Antibody Fv design against a CARD domain-containing protein

A glutamate near the end of an acidic helix stood out at this site, with arginines from the starting antibody gathered around it. The target was a CARD domain-containing protein from Strepsirrhini, and the binder was an Fv made of heavy-chain and light-chain variable domains. Nothing here was measured: every structure was modelled, and every verdict on binding came from a prediction of the interface.

Target sequence: MSNKILRKKRNLFIHSVGEGTINALLDDLLEDEVISQEEMYKVKYENSTVMDKARALIDFIIGKGPRASQKFIKHLCEEDPELASKLCLHLGKIGRSQIIFL

Starting design: VH: QVQLVQSGAEVKETGESLNISCKVSGNITGSRRISWVRQMPGNGLEWMGRIHLNSSRKNYRPSFQGHVTISADKSTSTAYLQWRSLKASDTAMYYCARLSPNNINLDSEEGKRAIWGQGTMVTVSS VL: EIVMTQSPLTLPVTPGAPASISCRSSQSLVFYGGISFLDWYLQKPGQSPQLLIYLASRRQSGVPDRFSGSGSGTDFTLKISRVEAEDVGVYYCMQDMKGIDFGQGTRLEIK

Here is the predicted structure of the unmutated complex.
Amino acid sequence: MSNKILRKKRNLFIHSVGEGTINALLDDLLEDEVISQEEMYKVKYENSTVMDKARALIDFIIGKGPRASQKFIKHLCEEDPELASKLCLHLGKIGRSQIIFL
Amino acid sequence: QVQLVQSGAEVKETGESLNISCKVSGNITGSRRISWVRQMPGNGLEWMGRIHLNSSRKNYRPSFQGHVTISADKSTSTAYLQWRSLKASDTAMYYCARLSPNNINLDSEEGKRAIWGQGTMVTVSS
Amino acid sequence: EIVMTQSPLTLPVTPGAPASISCRSSQSLVFYGGISFLDWYLQKPGQSPQLLIYLASRRQSGVPDRFSGSGSGTDFTLKISRVEAEDVGVYYCMQDMKGIDFGQGTRLEIK
């Protein structure tokens, strides 16, 4: 399940992501209606550090389940390929083990 | 209802600059990612690149990188496709589009709706 | 870039007959969760393209149920159970998993 993958990557995401990527992900997820405006507001304005924003964001997505996690992974791979690679998350040529566990 | 309205047809000469526009008309819901798609005479569709209207973040097909510039004006909800120096091979129909968001979590019909502009014909004579 | 290959490139069909268009991708379009990012568009003569099918098999609102999509991975099919005169045009498959790539198009003609 995609949310199980994100749980495993949670701490590395929080400690590695930049604020620019968080803002891009928030815009993408709001546009796709994966998150609400209230949730975007909480991440962006109710968290003072980048790591706290990252934590709030990834925890919202994990809590929404596997389908929300799929959208998050796709957007992350598109917006920040270097971070996605560091987390072992990829577009295209997805390994059989990644597909099976989803 | 949301529409993408493109600027009118252009007849240009090789070496001239050009800026064509794609204005979002109406109150957009769902994706604000606008793609540019080229269709050369008698040929199929080619994706050129995409821009997010709010942030101006953009992605190009590598073959178009450096050959055209995609930009946006958030205040007018308008995307642009720009050439510094046109070539005869730039003769084509150019569409702007909000392509399907491929959203697996939405049931919203407007959020899933692909929206295409009417097209802008660009003719470049040598 | 993912190469999208359609067949046939020209498809003459008798009105009322079924039609089938194939699309093959150079890479698997399956993403996390087993979904395939494959869409079908129709461009009628003189018109902008219109979306028919998204996520390989989901019909866009307002598209008649004579249109259906199937397939997964690298092999996809668009079927029209009974072709009507209004179905004339060029059909494109499109992948949206990694960038965006269109197939070369299939021209459906009434004979």

Numbering runs sequentially along each chain. The glutamate was target E31, which lay among D27, D28, D32 and E33 in a patch facing the heavy chain. The light chain covered target Q70, I73, K74, L91 and I94, a greasier surface with a lysine in its midst.

Round 1. The first swaps were heavy-chain R33->A + N102->S. R33 had formed salt bridges with target D28, E31 and D32, while N102 only grazed target K71. Predicted affinity was far lower than for the starting design, and the model found no reliable pose. Removing a positive charge from the acidic patch was the likelier cause, though the swaps were not tested separately.

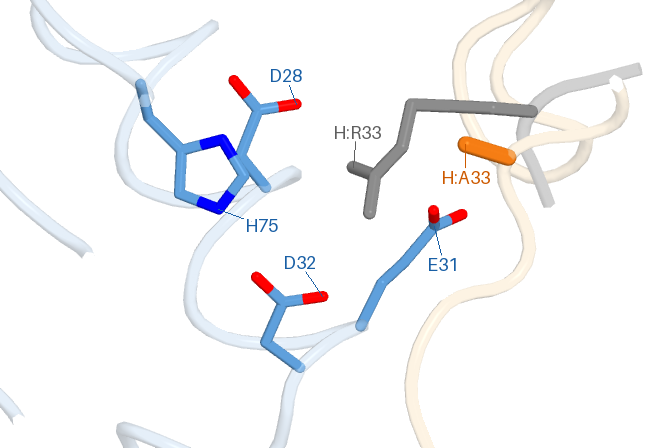
Heavy-chain R33->A near target D28, E31 and D32, with the old side chain in gray, the new one in orange and target residues in blue. Throughout, dashed lines are the polar contacts of just the one model drawn; the text counts only contacts that most of the models share.

Round 2. Heavy-chain R50->M + light-chain D96->F replaced an arginine that brushed target E78 and an aspartate whose backbone hydrogen-bonded to target K74. The pair was computed to be strongly unfavorable, leaving the Fv without a convincing placement. Each swap removed a charge near an opposite one on the target, which may have mattered, as may the bulk of phenylalanine.

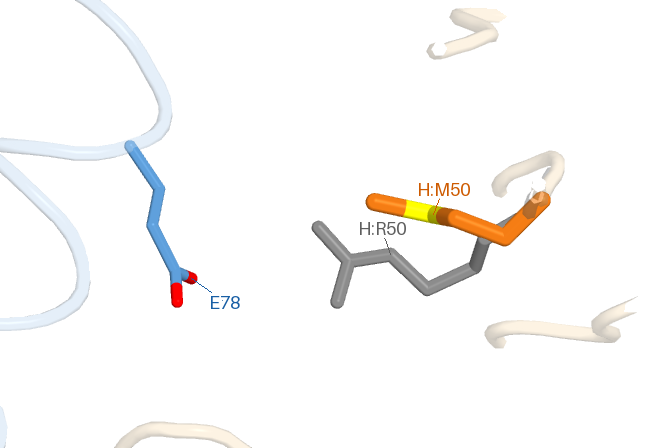
Heavy-chain R50->M near target E78, with the variant laid onto the earlier design's pose.

Round 3. Next came heavy-chain R33->M + light-chain G33->K + F37->L. The arginine had paired with target D28, E31 and D32, the glycine lay at the edge of target S2, Q70 and L102, and the phenylalanine rested against target K74. Predicted affinity fell sharply, and no dependable pose emerged. Methionine kept much of arginine's length without its charge, a plausible liability, but the light-chain swaps could also have been responsible.

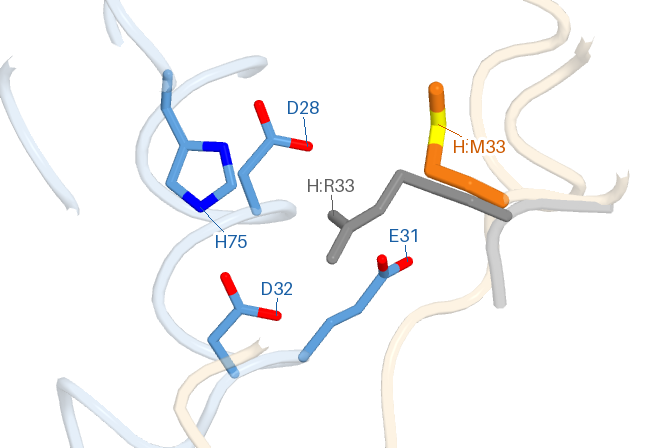
Heavy-chain R33->M near target D28, E31 and D32, overlaid on the earlier design's pose.

Round 4. This round combined heavy-chain R32->Y + R33->Q + light-chain F31->R. R32 had leaned on target E31 and made a backbone hydrogen bond to it, R33 bridged to the acidic patch, and F31 nestled among target Q70, I73, K74 and L91. The combination was computed to be very unfavorable, with no trustworthy pose. It took positive charge away from the acids and put it on a largely nonpolar surface beside a lysine, probably a mismatch on both sides.

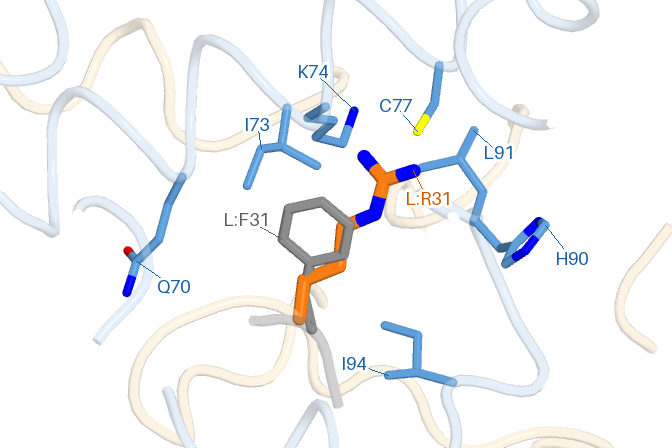
Light-chain F31->R among target Q70, I73, K74 and L91, overlaid on the earlier design's pose.

Round 5. Light-chain M97->L + K98->I changed neighbors in CDR-L3 that had rested on target G92 and L91, respectively. Predicted affinity was much higher, and this became the best design so far. Both new side chains lay against target L91, which likely suited branched hydrocarbons better than a lysine. Elsewhere, heavy-chain S31 gained a backbone hydrogen bond with target E31, and light-chain Y32 reached target L89 while losing its hydrogen bond to target Q98.

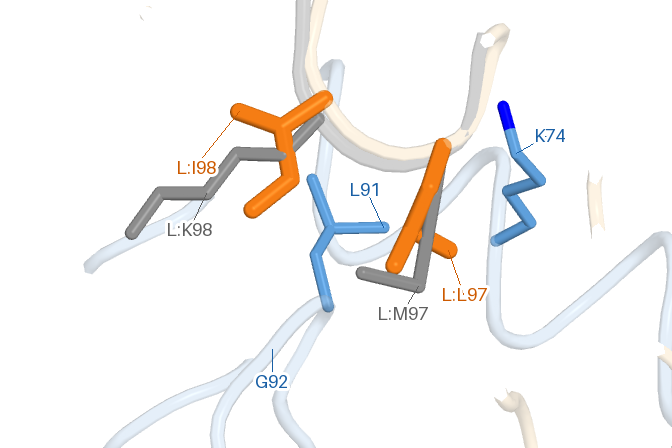
Light-chain M97->L + K98->I beside target K74, L91 and G92.

Round 6. Heavy-chain R32->K + light-chain I98->L were conservative swaps of residues touching target E31 and L91, respectively. Predicted affinity was lower than for the round 5 design. Both replacements kept those contacts, and K32 added a backbone hydrogen bond to target E31. However, heavy-chain G30, S31 and H52 lost hydrogen bonds to the acidic patch, and light-chain D96 came close to the like-charged target E78. These indirect changes may have explained the decline.

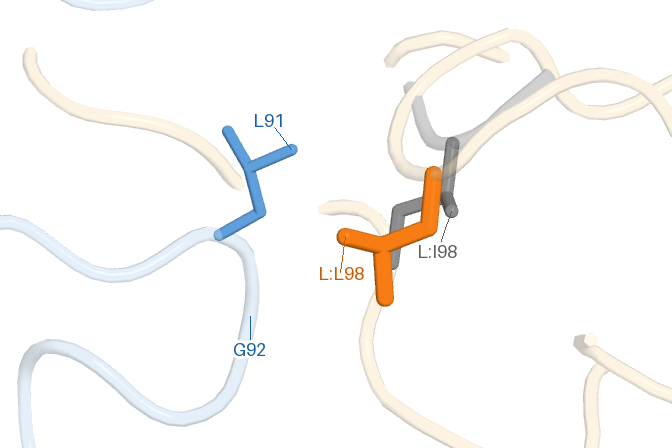
Light-chain I98->L beside target L91 and G92.

Round 7. The swaps were heavy-chain G30->Y + H52->L + light-chain Y32->F. The backbone of G30 had hydrogen-bonded to target E33, and H52 to target D28. Y32 had lain against target I5, I73, L89, I94 and Q98, with hydrogen bonds to Q70 and the H90 backbone. The set was computed to be strongly unfavorable. In a shifted pose, Y30 only skimmed target E31 and E33, L52 rested on target D27 and E31, and F32 settled on target S2, I5, Q70 and I73. All the replaced residues' hydrogen bonds were gone, as was the salt bridge from heavy-chain R33 to target E31. A new one from heavy-chain R50 to target E79 apparently did not compensate.

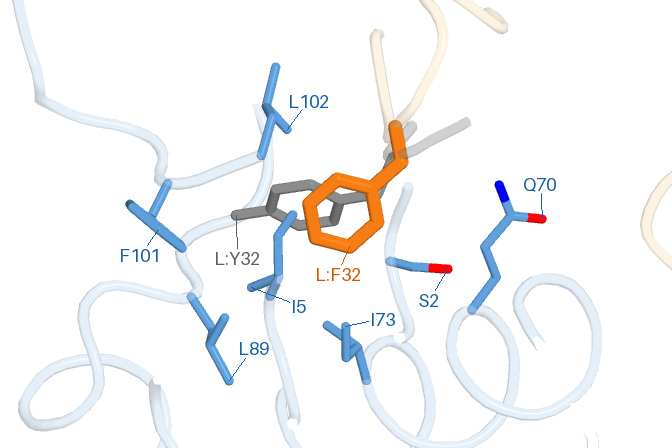
Light-chain Y32->F near target S2, I5, Q70 and I73.

Round 8. Light-chain G33->S + L97->F altered a glycine that shared a backbone hydrogen bond with target I99 and the leucine on target L91. Predicted affinity dropped steeply, and the model could not settle on a pose. Either the loop needed glycine's flexibility or the ring was a poor fit beside target L91; the round could not distinguish these possibilities.

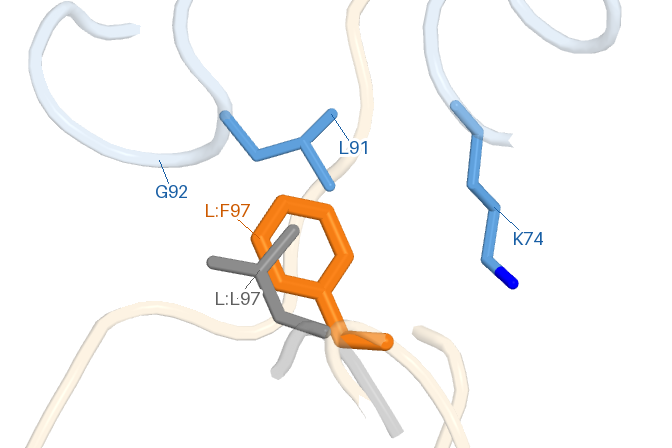
Light-chain L97->F near target K74, L91 and G92.

Round 9. Heavy-chain P101->N + light-chain Y32->F paired a proline in faint contact with target K71 with the tyrosine that hydrogen-bonded to target Q70 and H90. The result was computed to be unfavorable. The pose moved, N101 grazed target D32, and F32 again sat on target S2, I5, Q70 and I73 without hydrogen bonds. Heavy-chain S55 gained a bond to target D27, while heavy-chain G30 and S31 lost theirs to the acidic patch. The resemblance to round 7 suggested that the tyrosine hydroxyl helped hold this particular pose.

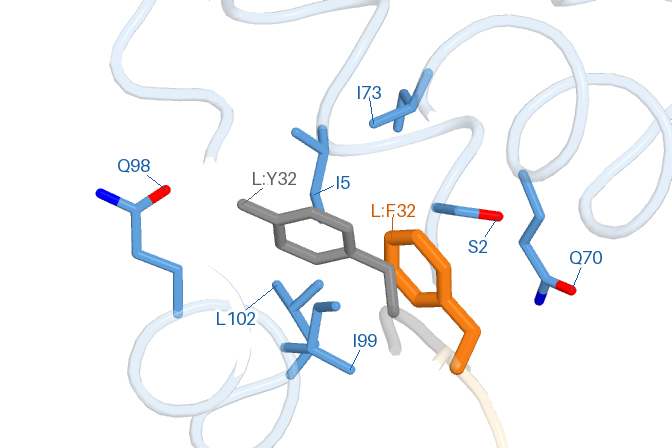
Light-chain Y32->F with target S2, I5, Q70 and I73.

Round 10. This variant carried heavy-chain H52->F + L106->R + light-chain F37->Y. H52 had hydrogen-bonded to target D28, L106 had no lasting contact by this stage, and F37 lay against target K74. Predicted affinity was higher, so it replaced the round 5 design as the best so far. In a shifted pose, F52 rested on target D27, R106 brushed target E33, and Y37 stayed on target K74. Heavy-chain S31 now lay against target D27 and hydrogen-bonded to its backbone, while heavy-chain R33 gave up its salt bridge to target E31. The new seating and extra positive charge may have helped, but no single swap could be credited.

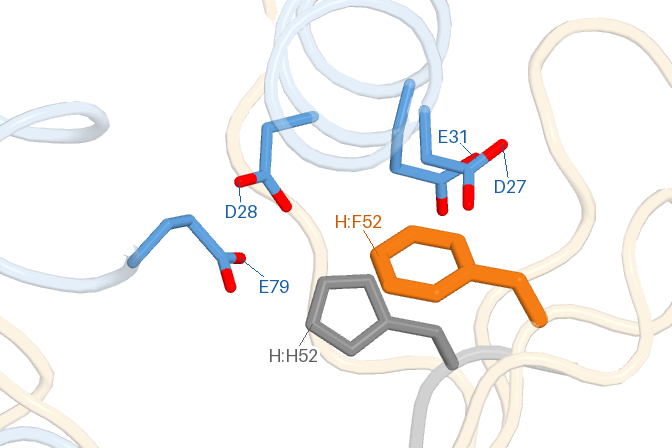
Heavy-chain H52->F near target D27, D28, E31 and E79.

Round 11. Heavy-chain R32->Y + R33->A + S108->Y replaced arginines whose backbones bonded to target E31, along with a serine that had no stable contact. The variant was computed to be much less favorable than the round 10 design. A33 kept both the backbone bond and the packing on target E31, but Y32 only skimmed it, and Y108 grazed target R67. Heavy-chain S31 also lost its bond to target E31. The arginines' charge may have counted even without direct salt bridges.

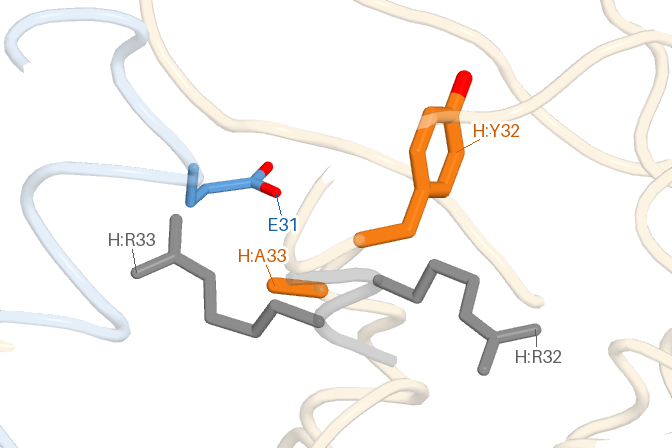
Heavy-chain R33->A + R32->Y beside target E31.

Round 12. In heavy-chain S108->Y + E109->S + light-chain D96->T, only the aspartate had a persistent contact, through its backbone to target K74. Predicted affinity was far lower, and no credible pose was found. Threonine could in principle make the same bond, so the contacts did not explain this. Together with round 2, it hinted that the aspartate shaped its loop or complemented the lysine's charge.

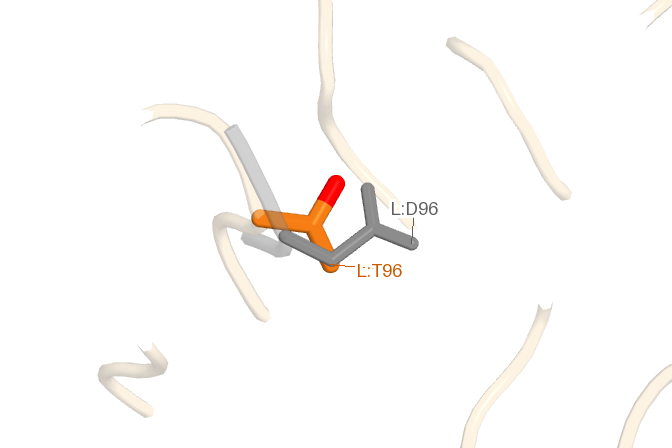
Light-chain D96->T, with no target residue close enough to be drawn.

Round 13. The next set was heavy-chain T29->K + S31->V + light-chain L97->H. T29 had brushed target E31 and E33, and S31 hydrogen-bonded to target D27 and E31. L97 lay on target K74 and L91, with a backbone bond to K74. These swaps were computed to be highly unfavorable. The pose changed, leaving K29 without a steady partner, V31 only grazing target E31, and H97 bonded to the target L91 backbone instead of packing. Heavy-chain R50 and S100 lost their links to target E79 and E31. Removing a useful hydroxyl and a nonpolar contact together probably contributed.

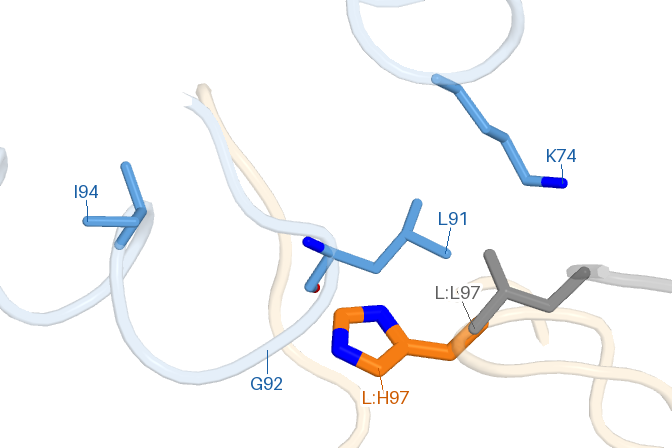
Light-chain L97->H near target K74, L91, G92 and I94.

Round 14. Heavy-chain S108->Y + light-chain V30->L + Y32->L involved a serine with no regular partner, a valine just reaching target I94, and a tyrosine that now simply rested on target Q70 and I73. Predicted affinity rose, making this the best design so far. L30 packed against target I94, L32 kept the tyrosine's contacts, and Y108 stayed unengaged. Heavy-chain R33 regained a salt bridge with target D28. The longer reach of L30 plausibly helped, and unlike in rounds 7 and 9, the tyrosine had no hydrogen bonds to lose.

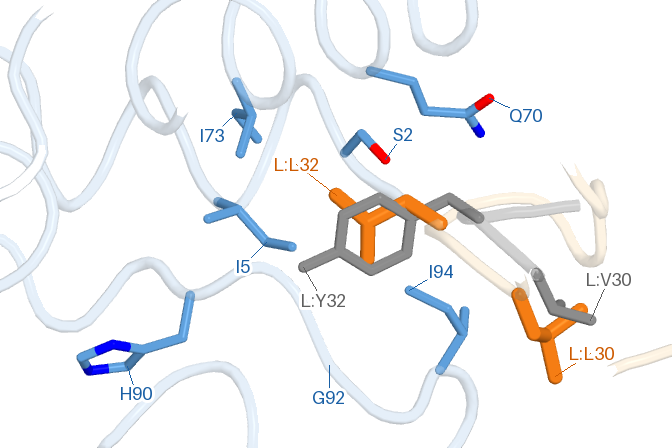
Light-chain Y32->L + V30->L near target Q70, I73 and I94.

Round 15. Heavy-chain S31->V + E109->S + light-chain G33->E changed the serine bonded to target D27 and E31, a glutamate without steady contacts, and a glycine at the fringe of target Q70. Against the round 14 design, predicted affinity was lower. The pose shifted, and light-chain E33 hydrogen-bonded to target S2 and lay against target S2, P66 and Q70. Yet V31 and S109 made no lasting contact, and heavy-chain S100 and R113 lost hydrogen bonds to target E31. The gains at the rim seemed too small to offset a looser hold on the acidic helix.

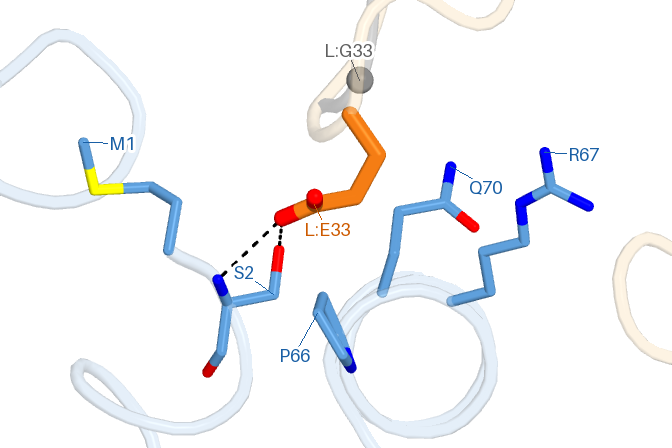
Light-chain G33->E near target S2, P66 and Q70.

Round 16. Heavy-chain R57->Q + E110->R removed an arginine that rested on target A24 and formed a salt bridge with target D27, and added one at a position with no stable contact. The exchange was computed to be strongly unfavorable. Q57 only skimmed target G20, N23, A24 and D27, R110 brushed target E33, and light-chain L97 lost its packing on target K74. The Fv had become more positive overall, which suggested that a well-placed salt bridge mattered more than net charge.

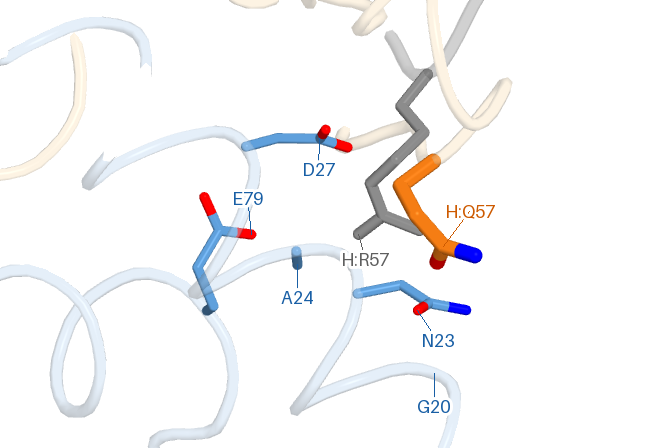
Heavy-chain R57->Q near target G20, N23, A24 and D27.

The round 14 design was the best overall, with a confidently modelled interface and much higher predicted affinity than the start. It carried heavy-chain H52->F + L106->R + S108->Y and light-chain V30->L + Y32->L + F37->Y + M97->L + K98->I.

Final design: VH: QVQLVQSGAEVKETGESLNISCKVSGNITGSRRISWVRQMPGNGLEWMGRIFLNSSRKNYRPSFQGHVTISADKSTSTAYLQWRSLKASDTAMYYCARLSPNNINRDYEEGKRAIWGQGTMVTVSS VL: EIVMTQSPLTLPVTPGAPASISCRSSQSLLFLGGISYLDWYLQKPGQSPQLLIYLASRRQSGVPDRFSGSGSGTDFTLKISRVEAEDVGVYYCMQDLIGIDFGQGTRLEIK

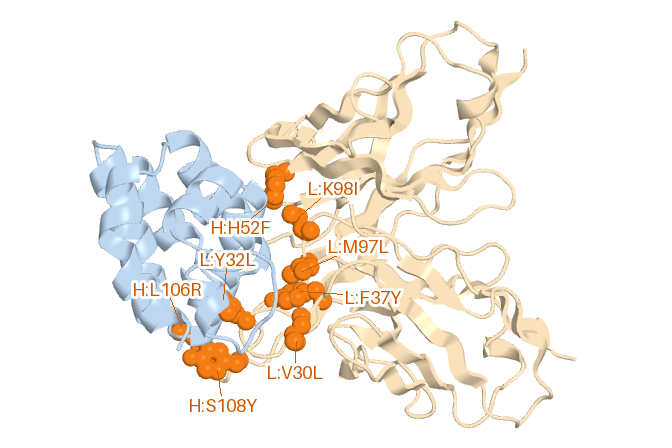
The whole final complex, with the target in pale blue, the binder in pale orange and side chains that differ from the start as orange spheres.

On the acidic side of this target, the predictions favored well-placed heavy-chain arginines: R33 at target D28, R57 at target D27, R50 at target E79, R98 at target E31, and R113 at target E31 and E33. They also favored small hydroxyl side chains along that helix, as at heavy-chain S31, S55 and S100, and accepted heavy-chain F52 against target D27. On the other side, they favored aliphatic light-chain residues, with L30 at target I94, L32 at target I73, L97 at target K74 and I98 at target L91. Light-chain F31 and Y37 supplied rings against target K74, and light-chain D96 bonded to it through the backbone.

Because swaps always came in groups, the cautions apply to combinations rather than to proven single causes. The predictions disfavored variants that replaced heavy-chain R32, R33, R50 or R57, put valine at heavy-chain S31, or replaced light-chain G33 or D96. They also disfavored those that put arginine at light-chain position 31 or a ring at light-chain position 97.